Biochemist: Which surface of the target does this 84-residue minibinder cover? The target is a quercetin dioxygenase-like cupin family protein from Thermodesulfobacteriota.

Target sequence: MGTRFASLILAGFFLLASGSTAFAKEAGVVVKELAKTEKSWDDALLPAYPDGQPEIRILSIKIPAGQKLAVHKHPVINAGVLLSGQLRVHTENGQVLDLHAGEAIVEVVNTWHWGESVGDSPAHIIVFYAGTADTPVTVIKD

Starting binder sequence: EEREEIDLDNAKELIEYLEENNLTPIGIMIGVDEDDDGQPVYRLNILVEDENGEEVSKIFRVPAGDDIKKYLKKLIKRVRVISI

Backbone model:
Amino acid sequence: MGTRFASLILAGFFLLASGSTAFAKEAGVVVKELAKTEKSWDDALLPAYPDGQPEIRILSIKIPAGQKLAVHKHPVINAGVLLSGQLRVHTENGQVLDLHAGEAIVEVVNTWHWGESVGDSPAHIIVFYAGTADTPVTVIKD
Amino acid sequence: EEREEIDLDNAKELIEYLEENNLTPIGIMIGVDEDDDGQPVYRLNILVEDENGEEVSKIFRVPAGDDIKKYLKKLIKRVRVISI
Repeated sequence: MGTRFASLILAGFFLLASGSTAFAKEAGVVVKELAKTEKSWDDALLPAYPDGQPEIRILSIKIPAGQKLAVHKHPVINAGVLLSGQLRVHTENGQVLDLHAGEAIVEVVNTWHWGESVGDSPAHIIVFYAGTADTPVTVIKD
Repeated sequence: EEREEIDLDNAKELIEYLEENNLTPIGIMIGVDEDDDGQPVYRLNILVEDENGEEVSKIFRVPAGDDIKKYLKKLIKRVRVISI
């Protein structure tokens, strides 16, 4: 009887350090704003929404660890959330973004860039493209 | 099963592989690697549709020569290009 309650008292010290109040606070709705911006990550203003019939494309992209992708551009507004792994994005003019799991990216628009999976596991990202029915979402350089 | 990488010498071998196996490209992700001598190599993840309409990912490694670049310029006009 006393040993079991003594263990709970020691667990009570653990509970004081771990914060059982934290569990109670996590029971409600939790919101984290991952991005709110008028600019892509390179600090350029996003273009206006285009005329024409909207077309949304959402891609689940897995990039092998260590893989560097070819230089390309997106003529449409696009944003993504990295689910796992680690990405490094480079613009041709030397800007660099390091993206970690759980973080959002508002990608450069109509700007030559490339991504690189820099972690030791695959990078898995969900990307949202907000374009029009007759506009490609990706254009490869050369 | 993870797709094994298929080493090819040039664009002709890629075209022959796709034709011999009745594979229709529908998407591509173009990776850029280096070989052991530091020369550029494409790592092409090609989404293909087989004769049954099933989508399969095939991975090819091809030296980044002018022939493969020319082929890729044509291919990307008719398939989904996947990059970030």

Structural biologist: It covers several strands and neighbouring loops. The binder's first strand pairs with the backbone of target Lys68 and Ala70, its second helix meets target Ile140 and Asp142, and its tail lies against target Ile61, Ile63, His72 and Ile125. All the structures and outcomes here are computed, not measured.

Biochemist: Binder Ile30, in the first strand, touches target Ala70 and Ile140. Would Ile30 to Tyr strengthen the predicted grip?

Structural biologist: No, it is predicted to weaken it. Tyr30 keeps its backbone hydrogen bond to target Ala70 but loses Ile140, and the bond to target Lys68 moves from binder Val32 to Gly31. The bulky ring probably disturbs the strand pairing.

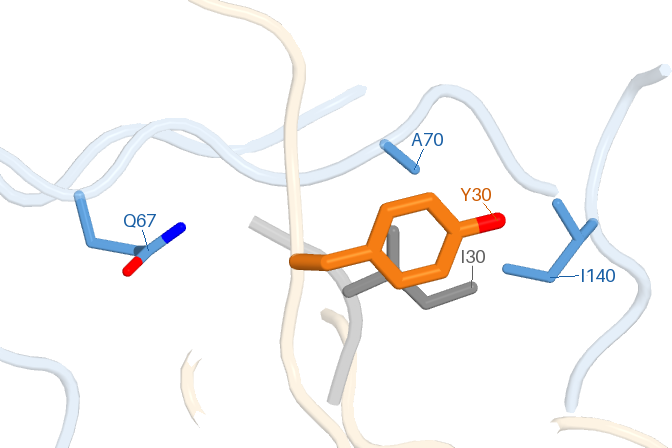
Ile30 to Tyr, with the old side chain gray, the new one orange, and target Gln67, Ala70 and Ile140 blue. Only one of the repeated predictions is pictured each time, with dashes for its possible hydrogen bonds; a bond that most other predictions lack is treated as absent in the text.

Biochemist: In the binder's tail, Ser83 hydrogen-bonds to target His72 and, through its backbone, Tyr129. What does Ser83 to Asp do to binding?

Structural biologist: It greatly weakens predicted binding. No reliable pose emerges, so the new contacts are unknown. A negative charge may be poorly tolerated at this spot.

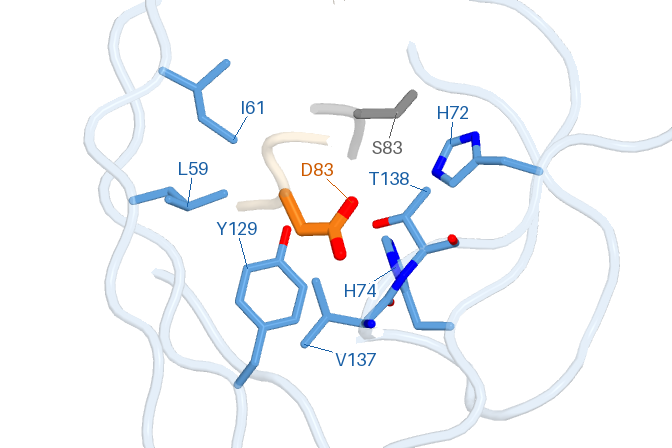
Ser83 to Asp, laid onto the earlier design's pose, with target Leu59, Ile61, His72, His74 and Tyr129.

Biochemist: Binder Arg3 sits in a loop with no lasting target contact. What is your best estimate for Arg3 to Phe: does it strengthen, weaken or preserve binding?

Structural biologist: Strengthens, by this estimate, and this variant becomes the parent, the design that further substitutions build on. Phe3 has no steady partner either. Binder Val32 gains packing with target Lys68, and binder Ile84 with target Leu69, but the contacts offer no direct explanation.

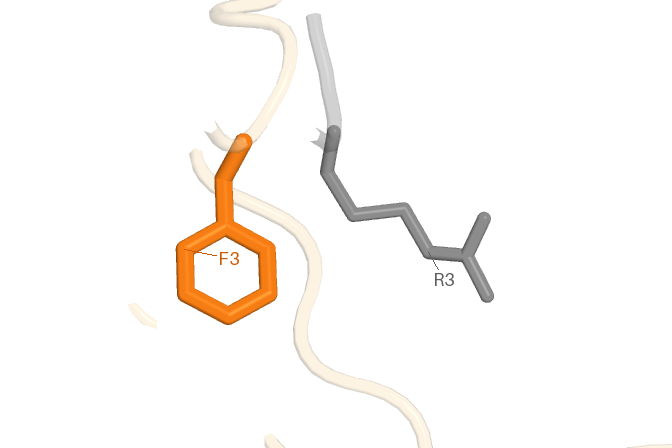
Arg3 to Phe, with no target residue near enough to be drawn.

Biochemist: Binder Ile76, in the second helix, rests on target Ile140, while binder Ser83 bonds to target His72. How does a variant with Ile76 to His and Ser83 to Asn compare with the parent?

Structural biologist: Its predicted affinity falls far short. His76 makes no stable target contact, while Asn83 bonds to the backbone of target Ala70 and touches His72 and Ile140. Losing the helix's nonpolar contact may hurt, but the two effects cannot be separated.

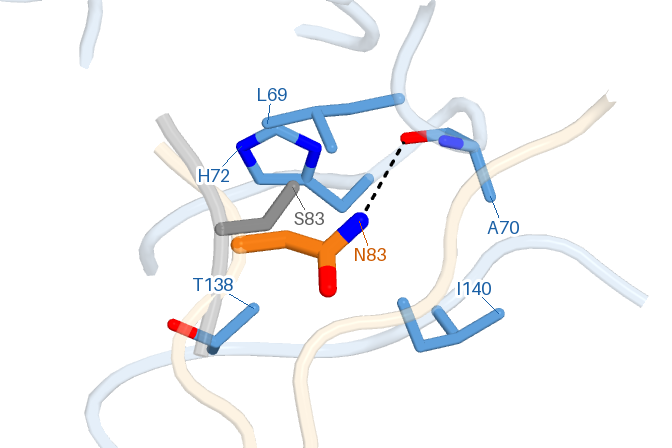
Ser83 to Asn, with target Ala70, His72, Thr138 and Ile140.

Biochemist: Binder Arg43, in the second strand, lies against target Gln67 and hydrogen-bonds to it. Up, down or flat: how does Arg43 to Tyr affect binding?

Structural biologist: Sharply down, in the prediction. Tyr43 only grazes Gln67, and the binder shifts. Its Glu2 and Phe3 reach target Lys62, while its Val32 and Ile76 lose their packing on target Ala70 and Ile140, respectively. The ring seems hard to accommodate in the original pose.

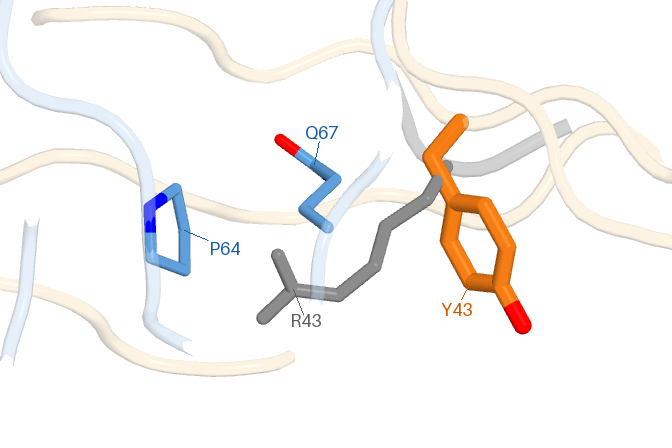
Arg43 to Tyr, with target Pro64 and Gln67.

Biochemist: Suppose Arg43 to Phe replaces that same partner of target Gln67. What happens to binding?

Structural biologist: It is expected to weaken greatly. The pose shifts, with the same contacts gained and lost as with tyrosine. That suggests the trouble lies in the rigid aromatic ring they share, rather than tyrosine's hydroxyl.

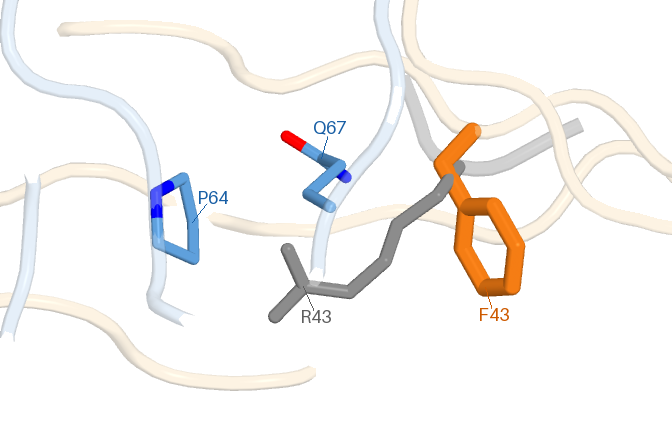
Arg43 to Phe, with target Pro64 and Gln67.

Biochemist: The binder's terminal Ile84 nestles among target Ile61, Ile63, Leu69 and Ile125, its backbone bonding to His72 and Gly115. Binder Ile76 touches target Ile140. Would Ile76 to Ala with Ile84 to Leu strengthen the grip?

Structural biologist: No, the modelled grip weakens. Ala76 still touches Ile140. Leu84 trades target Ile61 and Leu69 for Leu87, and bonds to target His113 in place of Gly115. Isoleucine's branching may fit this nonpolar pocket better, though the smaller helix residue could also contribute.

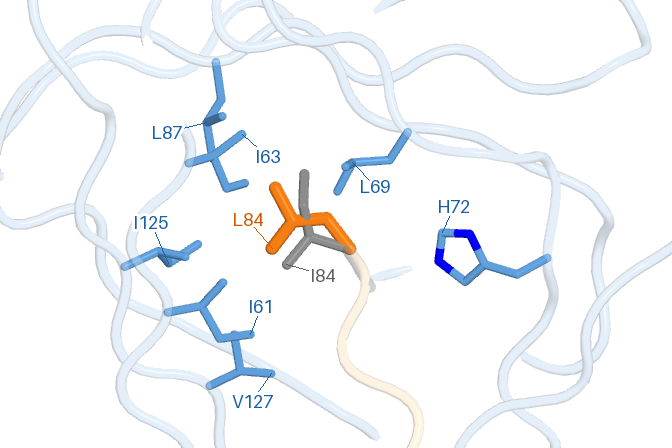
Ile84 to Leu, with target Ile61, Ile63, Leu69, His72, Leu87 and Ile125.

Biochemist: Arg80, in the binder's tail, sits near the likewise positive target Arg57. What does Arg80 to Leu do to binding?

Structural biologist: It strengthens predicted binding, and this variant is the new parent. Leu80 lies against target Arg57 and Leu59. It probably relieves charge repulsion while offering a nonpolar surface to Leu59 and the hydrocarbon stretch of Arg57.

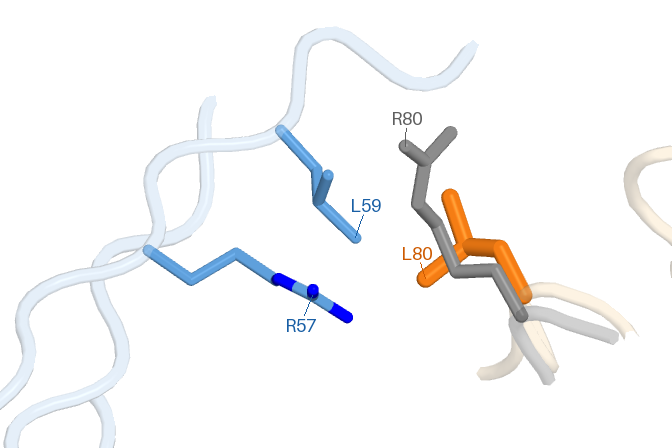
Arg80 to Leu, with target Arg57 and Leu59.

Biochemist: Binder Arg43 still bonds to target Gln67, and binder Ile76 rests on target Ile140. By your best estimate, does Arg43 to Val with Ile76 to Arg strengthen, weaken or preserve binding?

Structural biologist: Strengthens, by this estimate, and both substitutions join the parent. Val43 touches Gln67 without the hydrogen bond. Arg76 keeps the Ile140 contact and adds a salt bridge to target Asp142, while binder Phe3 reaches target Pro122. Arginine's long stem and charged tip plausibly suit that mixed nonpolar and acidic patch, but neither substitution can be credited alone.

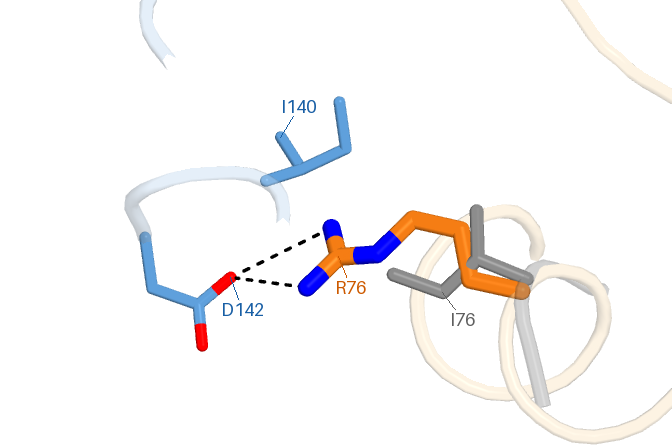
Ile76 to Arg, with target Ile140 and Asp142.

Biochemist: So binder Arg76 meets target Ile140 and Asp142, and binder Leu80 meets target Arg57 and Leu59. How does Arg76 to Ser with Leu80 to Tyr compare with the parent?

Structural biologist: It falls far short in computed affinity. Ser76 loses the salt bridge and scarcely reaches Ile140, and Tyr80 keeps Arg57 but loses Leu59. Either loss could matter, and new contacts elsewhere apparently do not compensate.

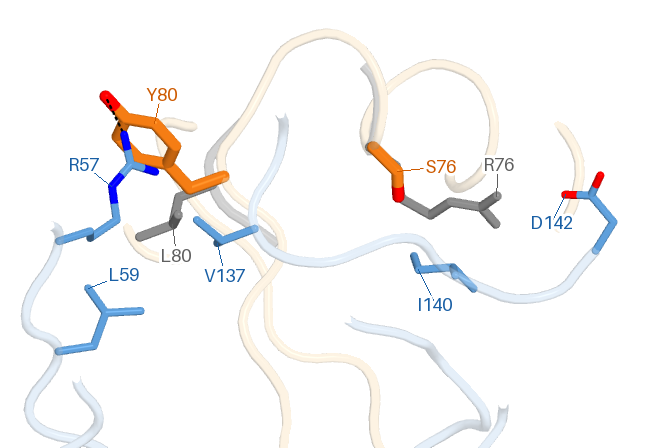
Leu80 to Tyr and Arg76 to Ser, with target Arg57, Leu59, Ile140 and Asp142.

Biochemist: Binder Phe3 now lies against target Pro64 and Pro122. Up, down or flat for Phe3 to Pro?

Structural biologist: Flat, as modelled, so Phe3 stays. Pro3 has no persistent target contact, which suggests that the ring's packing on those prolines adds little.

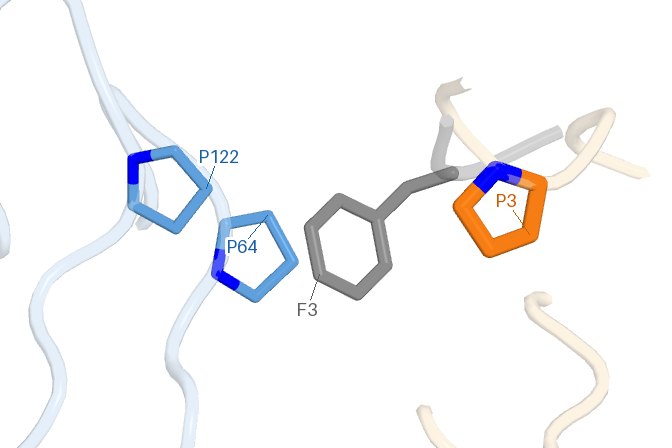
Phe3 to Pro, with target Pro64 and Pro122.

Biochemist: Binder Ser83 touches and hydrogen-bonds to target His72. Suppose Ser83 to Gln is introduced. What happens to binding?

Structural biologist: Little change is predicted, and the parent keeps serine. Gln83 bonds to the backbone of target Ala70 and contacts His72, Thr138 and Ile140. Binder Val81 and Ile84 lose backbone bonds to the target, so gains and losses may cancel.

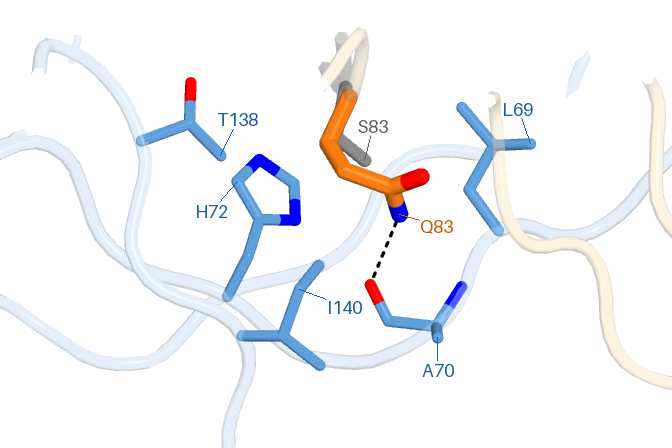
Ser83 to Gln, with target Ala70, His72, Thr138 and Ile140.

Biochemist: In this parent, binder Ile30 touches target Ala70 and pairs with its backbone. Would Ile30 to Val strengthen the grip?

Structural biologist: No, predicted binding stays roughly where it is, and Ile30 remains. Val30 keeps both interactions. Like isoleucine, valine is compact, beta-branched and well suited to strands, which may explain why it is tolerated where tyrosine is not.

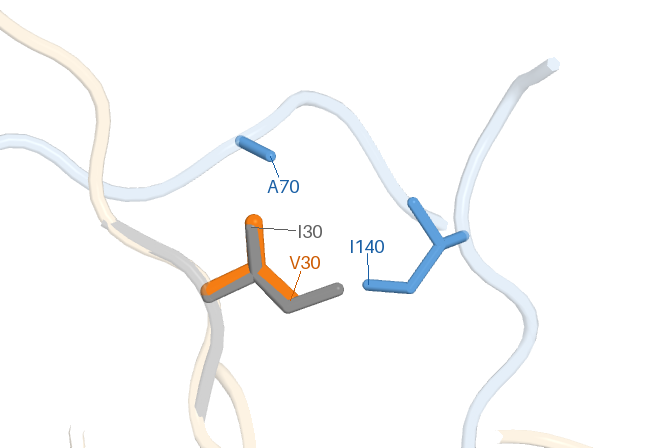
Ile30 to Val, with target Ala70 and Ile140.

Biochemist: Next along that strand, binder Gly31 just brushes the target loop from Gln67 to Ala70. What does Gly31 to Ile do to binding?

Structural biologist: It weakens computed binding severely. Ile31 presses against target Gln67 and Leu69, but binder Met29 loses its packing on target Ile63, as does binder Val32 on target Lys68. A bulky side chain here probably pushes its neighbours out of place.

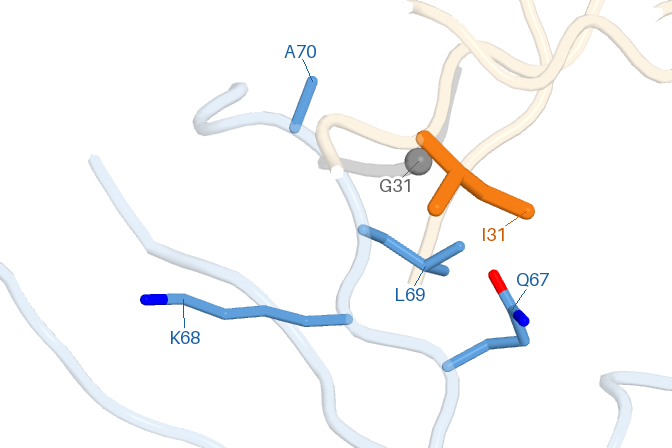
Gly31 to Ile, with target Gln67, Lys68, Leu69 and Ala70.

Biochemist: Back to binder Phe3, against target Pro64 and Pro122. Do you estimate that Phe3 to Glu strengthens, weakens or preserves binding?

Structural biologist: Preserves it, by this estimate, and the parent is unchanged. Glu3 finds no steady partner. Since proline and glutamate both match phenylalanine, the earlier gain may owe more to removing arginine than to adding a ring, though that gain comes in a different parent.

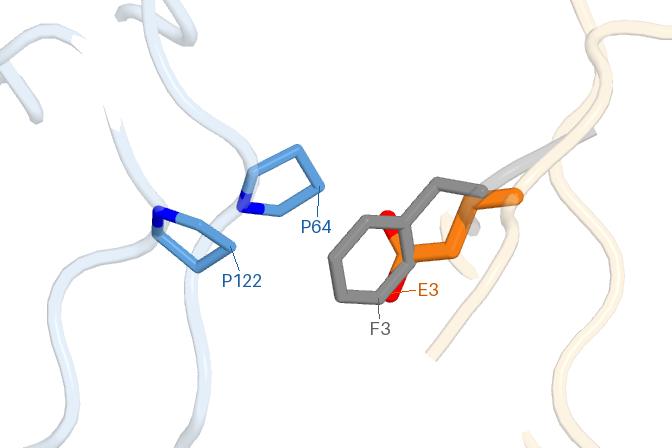
Phe3 to Glu, with target Pro64 and Pro122.

Biochemist: Ile82, in the binder's tail, contacts target Ile61. How does the Ile82 to Phe variant compare with the parent?

Structural biologist: It matches the parent closely in predicted affinity and is not carried forward. Phe82 keeps Ile61 and also reaches target Leu59. This nonpolar patch seems to have room for a ring without rewarding it.

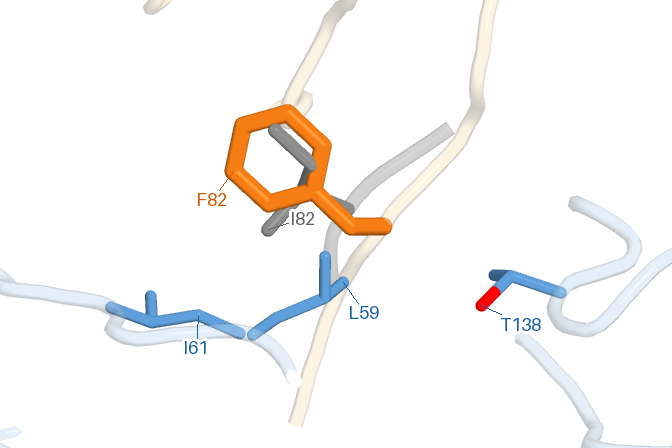
Ile82 to Phe, with target Leu59, Ile61 and Thr138.

Biochemist: Which design ranks best overall?

Structural biologist: The one carrying Arg3 to Phe, Arg43 to Val, Ile76 to Arg and Arg80 to Leu. Its predicted binding is far better than that of the starting design, and its interface is modelled with confidence.

Its sequence: EEFEEIDLDNAKELIEYLEENNLTPIGIMIGVDEDDDGQPVYVLNILVEDENGEEVSKIFRVPAGDDIKKYLKKLRKRVLVISI

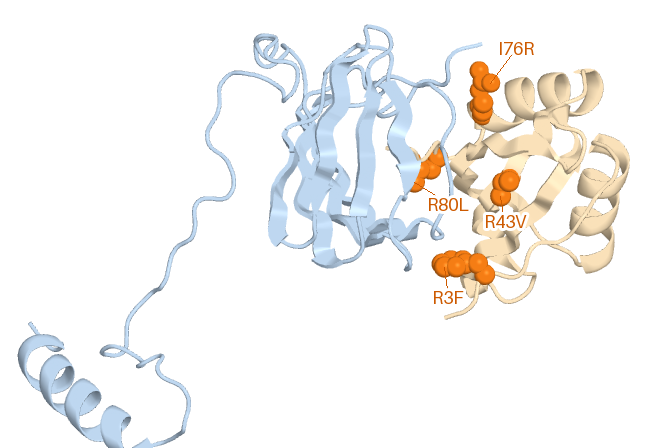
The whole final complex, with the target pale blue, the binder pale orange, and side chains that differ from the start as orange spheres.

Biochemist: What does this target want from a binder?

Structural biologist: The predictions favor an interface carried by a paired strand, a largely nonpolar tail and a helix contact. In the binder's strand, they favor isoleucine or valine at 30 and glycine at 31, preserving the backbone pairing with target Lys68 and Ala70.

In the tail, they favor leucine at 80 beside target Arg57 and Leu59, isoleucine or phenylalanine at 82, and neutral, polar serine or glutamine at 83 beside target His72. They also favor isoleucine at binder position 84, valine at 43, and arginine at 76 spanning target Ile140 and Asp142, although those preferences rest on paired substitutions. Binder position 3 accepts quite different side chains.

The predictions argue against tyrosine at binder position 30, bulk at 31, aromatic rings at 43, a positive charge at 80 and aspartate at 83. Added contacts alone are not enough: the favored side chains suit the local charge and leave their neighbours' packing intact.